Researcher: The target is TusB, a sulfurtransferase complex subunit from Marinagarivorans algicola, and the binder is a nanobody.

Target sequence: MTLHIVSQNNPFVLKNCLAVAGPNDALVFINDGVYALATHAALVKRPLTYALAHDITTRGLTLNHLIEPLSYSQFVALSCQYNPVQSWY

Starting binder: QVQLQESGGGLVQPGGSLRLSCTASESISSMLSMGWYRQISGKERELVARITSRSREPDYSDSVKGRFTITRDNTKNTVYLQMNSLKRGDTAVYYCNAAWFRRNRFRNIWGQGTQVTVSS

Co-folded model of the target and the binder:
Amino acid sequence: MTLHIVSQNNPFVLKNCLAVAGPNDALVFINDGVYALATHAALVKRPLTYALAHDITTRGLTLNHLIEPLSYSQFVALSCQYNPVQSWY
Amino acid sequence: QVQLQESGGGLVQPGGSLRLSCTASESISSMLSMGWYRQISGKERELVARITSRSREPDYSDSVKGRFTITRDNTKNTVYLQMNSLKRGDTAVYYCNAAWFRRNRFRNIWGQGTQVTVSS
Repeated sequence: MTLHIVSQNNPFVLKNCLAVAGPNDALVFINDGVYALATHAALVKRPLTYALAHDITTRGLTLNHLIEPLSYSQFVALSCQYNPVQSWY
Repeated sequence: QVQLQESGGGLVQPGGSLRLSCTASESISSMLSMGWYRQISGKERELVARITSRSREPDYSDSVKGRFTITRDNTKNTVYLQMNSLKRGDTAVYYCNAAWFRRNRFRNIWGQGTQVTVSS
């Protein structure tokens, strides 16, 4: 089970990530990747989709209620539970 | 570890009602989210109704708003989906899903699914 870390708001990066993400994989959006959640409504409906709270707050974004914001410590905990961890930038 | 047990599916005529139950083997008072997804044959699982720790109001898909109601009973560790005014397009396997963050660990659990068939 893979944790996919999406750190860019790039539609090709997102498309490639979603093409390989299995139903039990987790997605976490960090840095500028958090903008993708505002523009791709279908992402908020996946059950294992997260965003780093710091990156949402510092960009002044409003996070959809379906997406669980993570603290830094929760992000670390999530990344320790998945193998492998795949970065998408 | 945590298990989800679903019940309440079945065959019903259009316009009918069903109530689904999902009972967790541990307390649901500390969950991040709990809810119902469905898989219509040939399609990916889609959200139906979901409650989260961040909001008092449940989230519903547009296709079920006004017809379905999700509720929870923390004393029974159970989440219910009341489905009214059922349509043929509601035919699907309904899955309970729950997520926790406890003891510095994430848990994400699916039930085995319960079939709902709306047919005349």

Where is the site?

Modeller: It spans the target loops around Pro47 and Leu63 to Leu70, strand residue Tyr50, and the helix carrying Gln74 to Gln81. Numbering is sequential along each chain, without antibody conventions. All structures and binding effects here are computed, so they are plausible guesses rather than measurements.

Researcher: Take binder edits S53H in CDR2 and F101S, N104A and F106H in CDR3. Ser53 grazes target Glu68, Phe101 and Asn104 meet the helix, and Phe106 rests against target Tyr50, Leu70, Gln74, Ala77 and Leu78. Does this variant bind more tightly or more loosely than the start?

Modeller: More loosely, by prediction, with no reliable pose. Replacing both phenylalanines with polar residues may cost hydrophobic packing, but no edit is isolated.

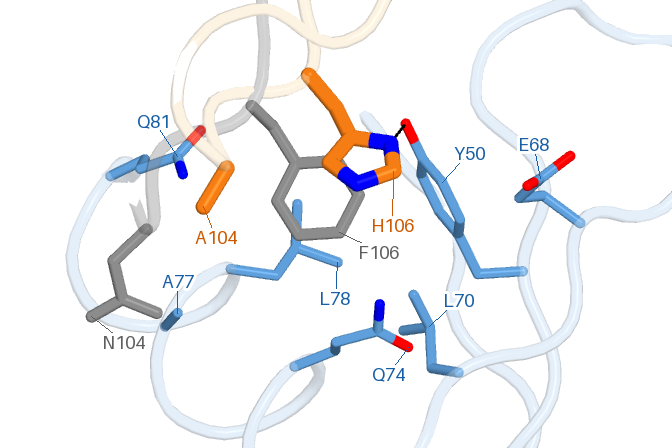
F106H and N104A near target Tyr50, Leu70 and Leu78, with old side chains gray, new ones orange and target residues blue. Each close-up shows one of several predicted models, with close polar atoms joined by dashes; only those that persist from model to model count as bonds in the text.

Researcher: The start remains our template, the best design so far. Its CDR2 Arg50 lies against target Leu66 and hydrogen-bonds to its backbone. Is R50Y a gain, a loss or neutral?

Modeller: A predicted loss, and the placement is uncertain. Tyrosine probably cannot reproduce arginine's flexible reach to the backbone.

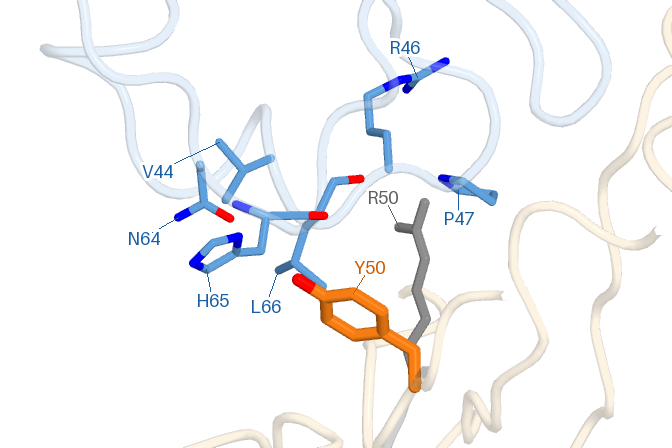
R50Y, overlaid on the earlier pose, near target His65 and Leu66.

Researcher: CDR2 Arg54 bonds to the backbone of target Asn64 and Ile67, Phe101 meets Gln74 and Ala77, and Asn104 and Arg105 brush Gln81. How do R54L, F101R, N104P and R105Y affect recognition?

Modeller: Predicted recognition suffers greatly, and no dependable pose emerges. Leucine cannot make Arg54's side-chain hydrogen bonds, though proline could also distort CDR3.

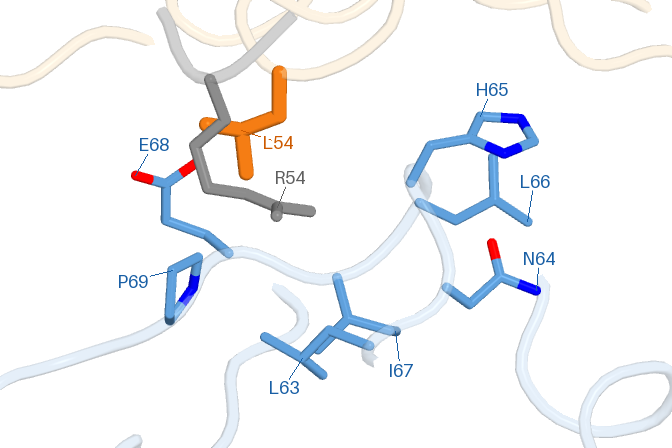
R54L beside target Asn64, Ile67 and Pro69.

Researcher: Does it bind better with S53L and F101W, replacing the light touch on target Glu68 and the ring against Gln74 and Ala77?

Modeller: No, worse in the prediction, without a trustworthy pose. Tryptophan may crowd the helix, or leucine may suit the acidic neighbour poorly.

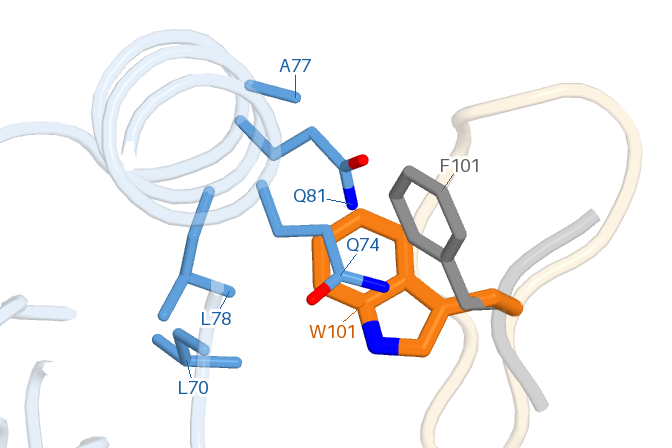
F101W near target Gln74 and Ala77.

Researcher: CDR2 Thr52 only grazes target His65. Is T52I tighter or looser?

Modeller: Tighter, as modelled, so it becomes the template. Ile52 packs against target Leu66, plausibly a better partner for a nonpolar side chain. Binder Asp59 also reaches target Lys45, and binder Trp110 bonds to target Asn24.

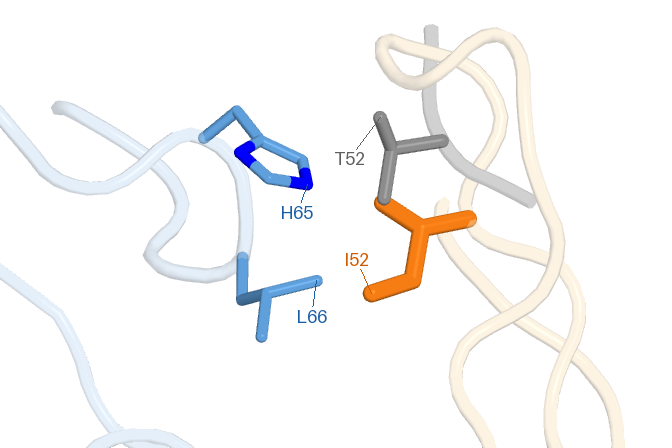
T52I beside target His65 and Leu66.

Researcher: Arg54 now forms a salt bridge with target Glu68, while Phe101, Asn104 and Phe106 still meet the helix. How would you label R54F, F101H, N104W and F106A together?

Modeller: A large predicted loss, with no convincing pose. Losing both Arg54's charge and Phe106's ring could explain it, though their shares are unknown.

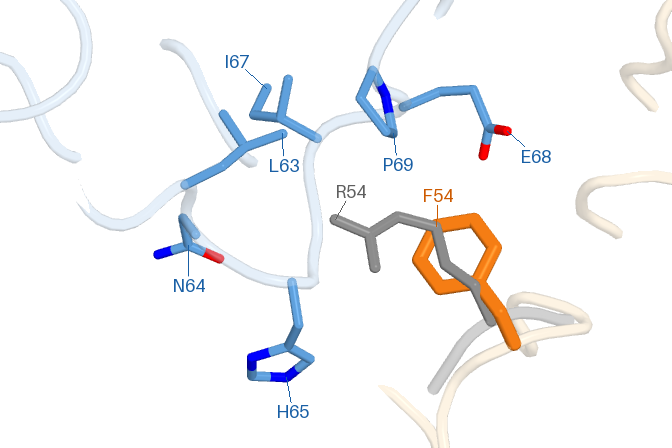
R54F, overlaid on the earlier pose, near target His65, Glu68 and Pro69.

Researcher: CDR3 Ala99 has no stable target contact. What does A99L do to recognition?

Modeller: Predicted recognition improves greatly, and the edit is kept. Leu99 just reaches target Tyr50, binder Arg50 bonds to target Leu66's backbone again, and Trp110's bond to Asn24 disappears. So light a touch hardly explains the gain; leucine may fill space and steady CDR3.

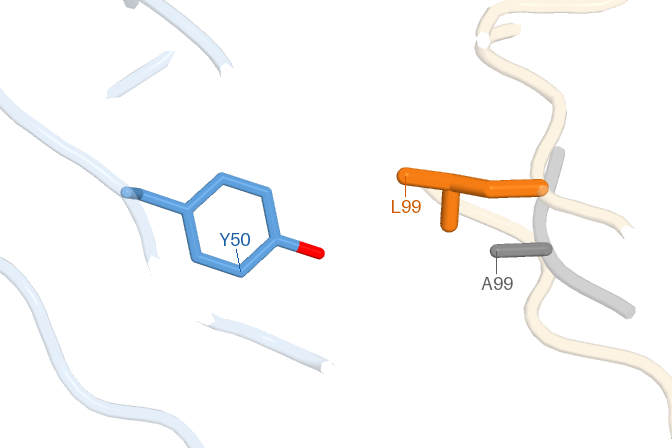
A99L near target Tyr50.

Researcher: CDR1 Ser33 also lacks a stable target contact. Is binding better with S33A?

Modeller: No, it is predicted to be far worse. Alanine makes no lasting contact either, so contacts offer no explanation. The hydroxyl might support the binder's own loop structure.

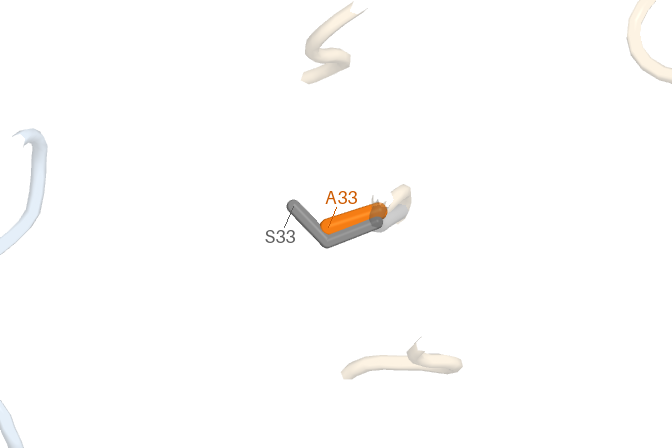
S33A, with no target residue close enough to draw.

Researcher: In CDR3, Asn104 brushes target Ser73 and Ala77, and Asn108 lies against target Leu48. Tighter or looser with N104D and N108E?

Modeller: Much looser, by prediction, and the pose is unresolved. Burying a carboxylate beside Leu48 could be costly, but either new charge may contribute.

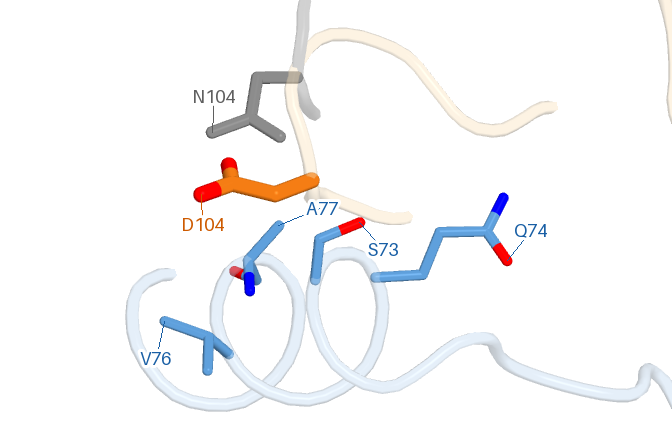
N104D, overlaid on the earlier pose, near target Ser73 and Ala77.

Researcher: Arg54 here bonds to the backbone of target His65 and Ile67 and touches Pro69. Gain, loss or neutral for R54I alone?

Modeller: A large computed loss, with no reliable placement. This isolates Arg54, suggesting that the loop needs a long hydrogen-bond donor, which fits the leucine and phenylalanine variants too.

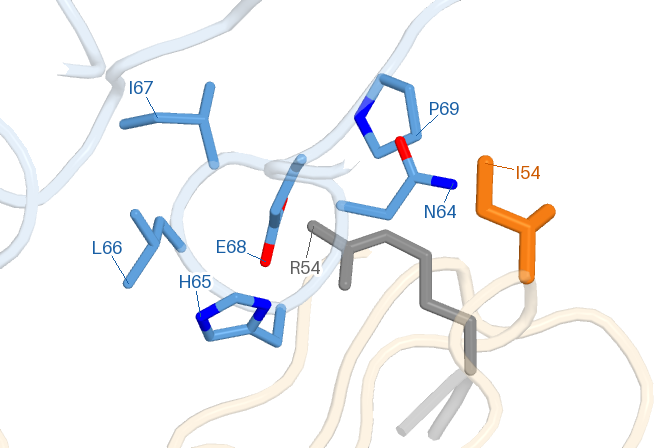
R54I near target His65, Ile67 and Pro69.

Researcher: How does recognition respond to R54G with F106L, changing that arginine and the ring against target Tyr50, Leu70 and Leu78?

Modeller: It suffers badly in the prediction, leaving no credible pose. Losing Arg54 could be enough, so this says little about leucine at 106.

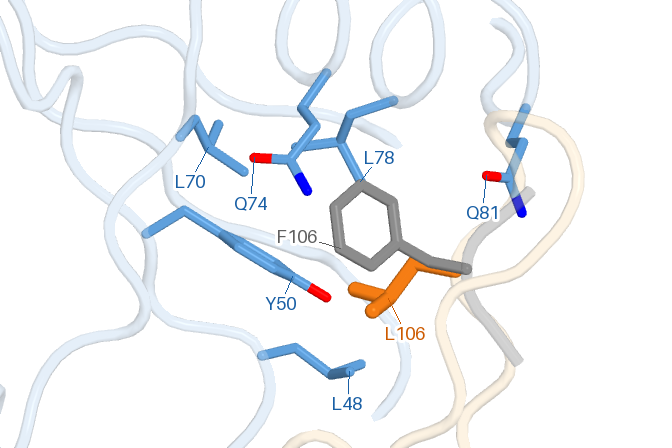
F106L, overlaid on the earlier pose, near target Tyr50, Leu70 and Leu78.

Researcher: Consider M31I and L32M in CDR1 with F101Y and R107E in CDR3. Leu32 touches target Glu68, Phe101 touches Gln74, and the other two have no stable contact. Better binding?

Modeller: Yes, better as predicted, and all four enter the template. Met32 and Tyr101 keep those partners, while Ile31 and Glu107 still lack any. Binder Ser33 gains target Ile67, Arg50 trades target Leu66 for His65 and Lys45, and Ile52 leaves Leu66. The interface seems to resettle, though this variant cannot show which edit is responsible.

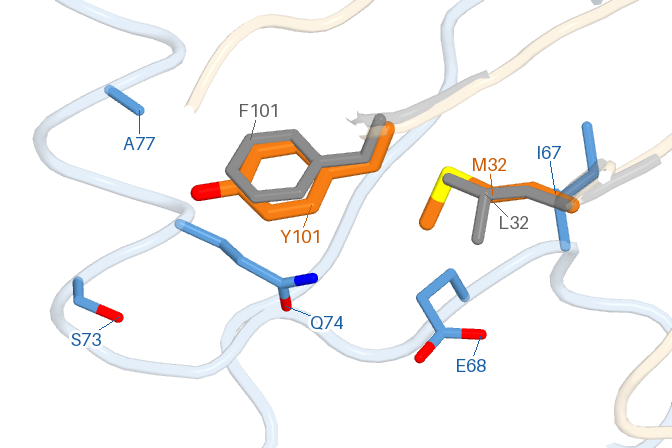
F101Y and L32M near target Gln74 and Glu68.

Researcher: Tyr101 rests on target Gln74. Does Y101F bind more tightly or more loosely?

Modeller: Far more loosely, the prediction says. Phe101 adds target Ala77, but Ser33 loses Ile67, and Arg50 and Ile52 return to Leu66. The hydroxyl apparently helps hold the newer arrangement, although no hydrogen bond from it to the target is evident.

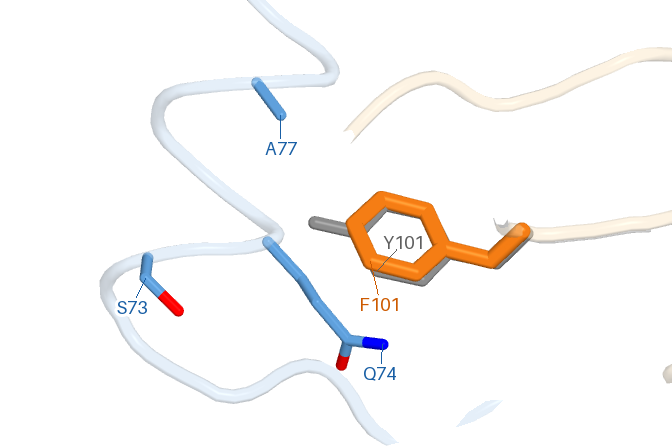
Y101F near target Ser73, Gln74 and Ala77.

Researcher: Ser33 and Leu99 now touch target Ile67, Tyr101 meets Gln74, and CDR2 Asp59 forms a salt bridge with Lys45 and bonds to His65. Your label for S33Y, D59S, L99F and Y101T?

Modeller: A large predicted loss, lacking a dependable pose. Two new rings may crowd Ile67, while the salt bridge and Tyr101's ring are removed. Any of these could matter.

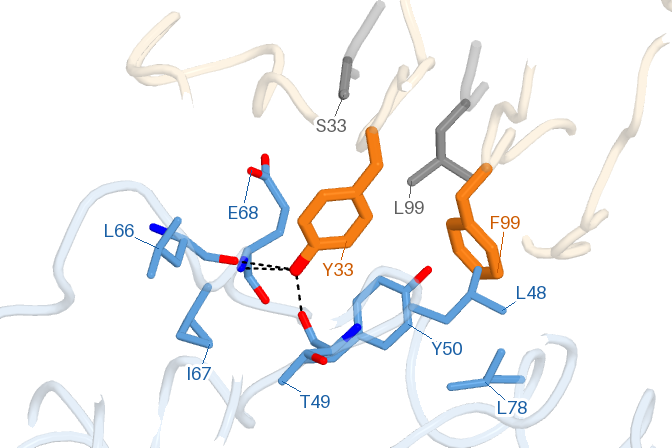
S33Y and L99F near target Tyr50, Ile67 and Glu68.

Researcher: Ile31 has no stable contact, Ile52 lies against target Ile67, Asn104 brushes the helix, and Arg105 meets Gln81. What happens to recognition with I31M, I52S, N104D and R105K?

Modeller: Modelled recognition suffers, and the pose shifts. Ser52 only grazes target His65, Asp104 brushes Ala77, Lys105 keeps Gln81, and Met31 stays uninvolved. Binder Ser33 swaps target Ile67 for Glu68, and Arg50 loses a backbone bond to target Val44. Weaker packing at 52 is a plausible but unisolated cause.

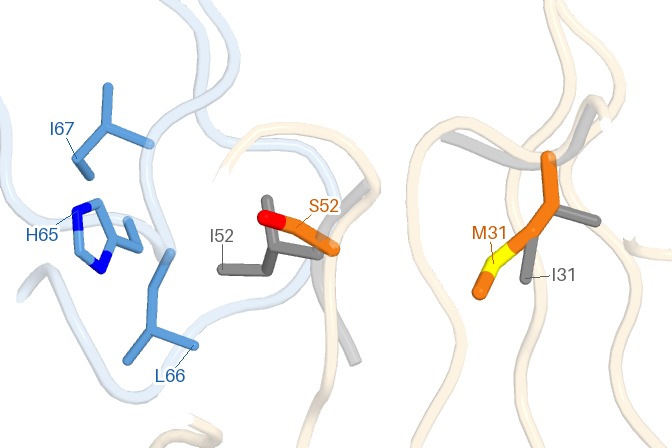
I52S and I31M, with target His65, Leu66 and Ile67.

Researcher: Met32 touches target Glu68, and CDR2 Pro58 has no stable contact. Is binding better with M32L and P58D?

Modeller: Yes, predicted binding is better, and both are kept. Leu32 retains Glu68, Asp58 brushes target His65, and Ile52 gains His65 too. Replacing proline may let CDR2 settle closer, though leucine could contribute.

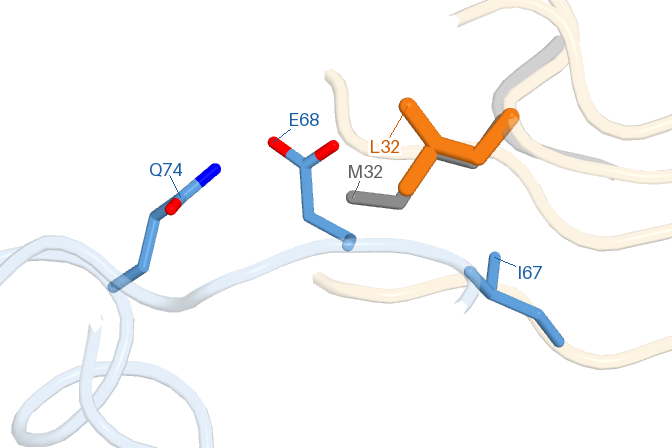
M32L near target Ile67, Glu68 and Gln74.

Researcher: Which design is best overall?

Modeller: That variant, carrying M31I, T52I, P58D, A99L, F101Y and R107E. Its modelled interface is confident, and it is predicted to bind far better than the start.

Final binder: QVQLQESGGGLVQPGGSLRLSCTASESISSILSMGWYRQISGKERELVARIISRSREDDYSDSVKGRFTITRDNTKNTVYLQMNSLKRGDTAVYYCNALWYRRNRFENIWGQGTQVTVSS

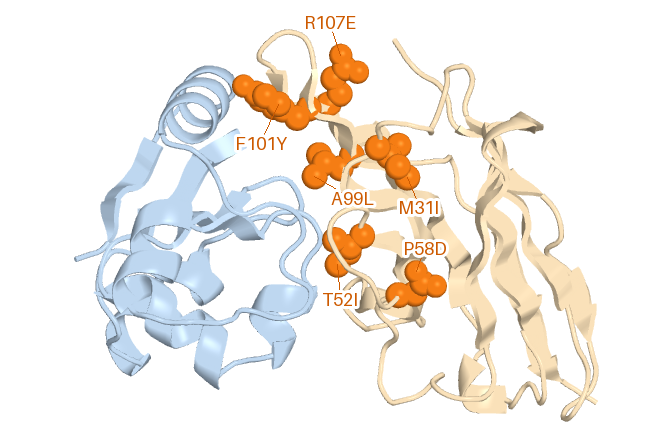
The final complex, with the target pale blue, the binder pale orange and side chains that differ from the start as orange spheres.

Researcher: What does this target want from a binder?

Modeller: The predictions favor arginines at binder positions 50 and 54, donating hydrogen bonds to the target's backbone, with nonpolar Ile52 against target His65 and Ile67. Single edits also support Ser33, Leu99 and Tyr101, for less certain reasons.

The modelled contacts further favor an aromatic ring at 106 against target Tyr50, Leu70 and Leu78, an acid at 59 facing target Lys45, and framework Tyr37 and Trp110 against target Pro47, though none is tested alone. Avoid replacing either arginine with a hydrophobic or aromatic residue, or removing the hydroxyls at 33 and 101. More tentatively, avoid acids at 104 and 108 and extra bulk beside target Ile67.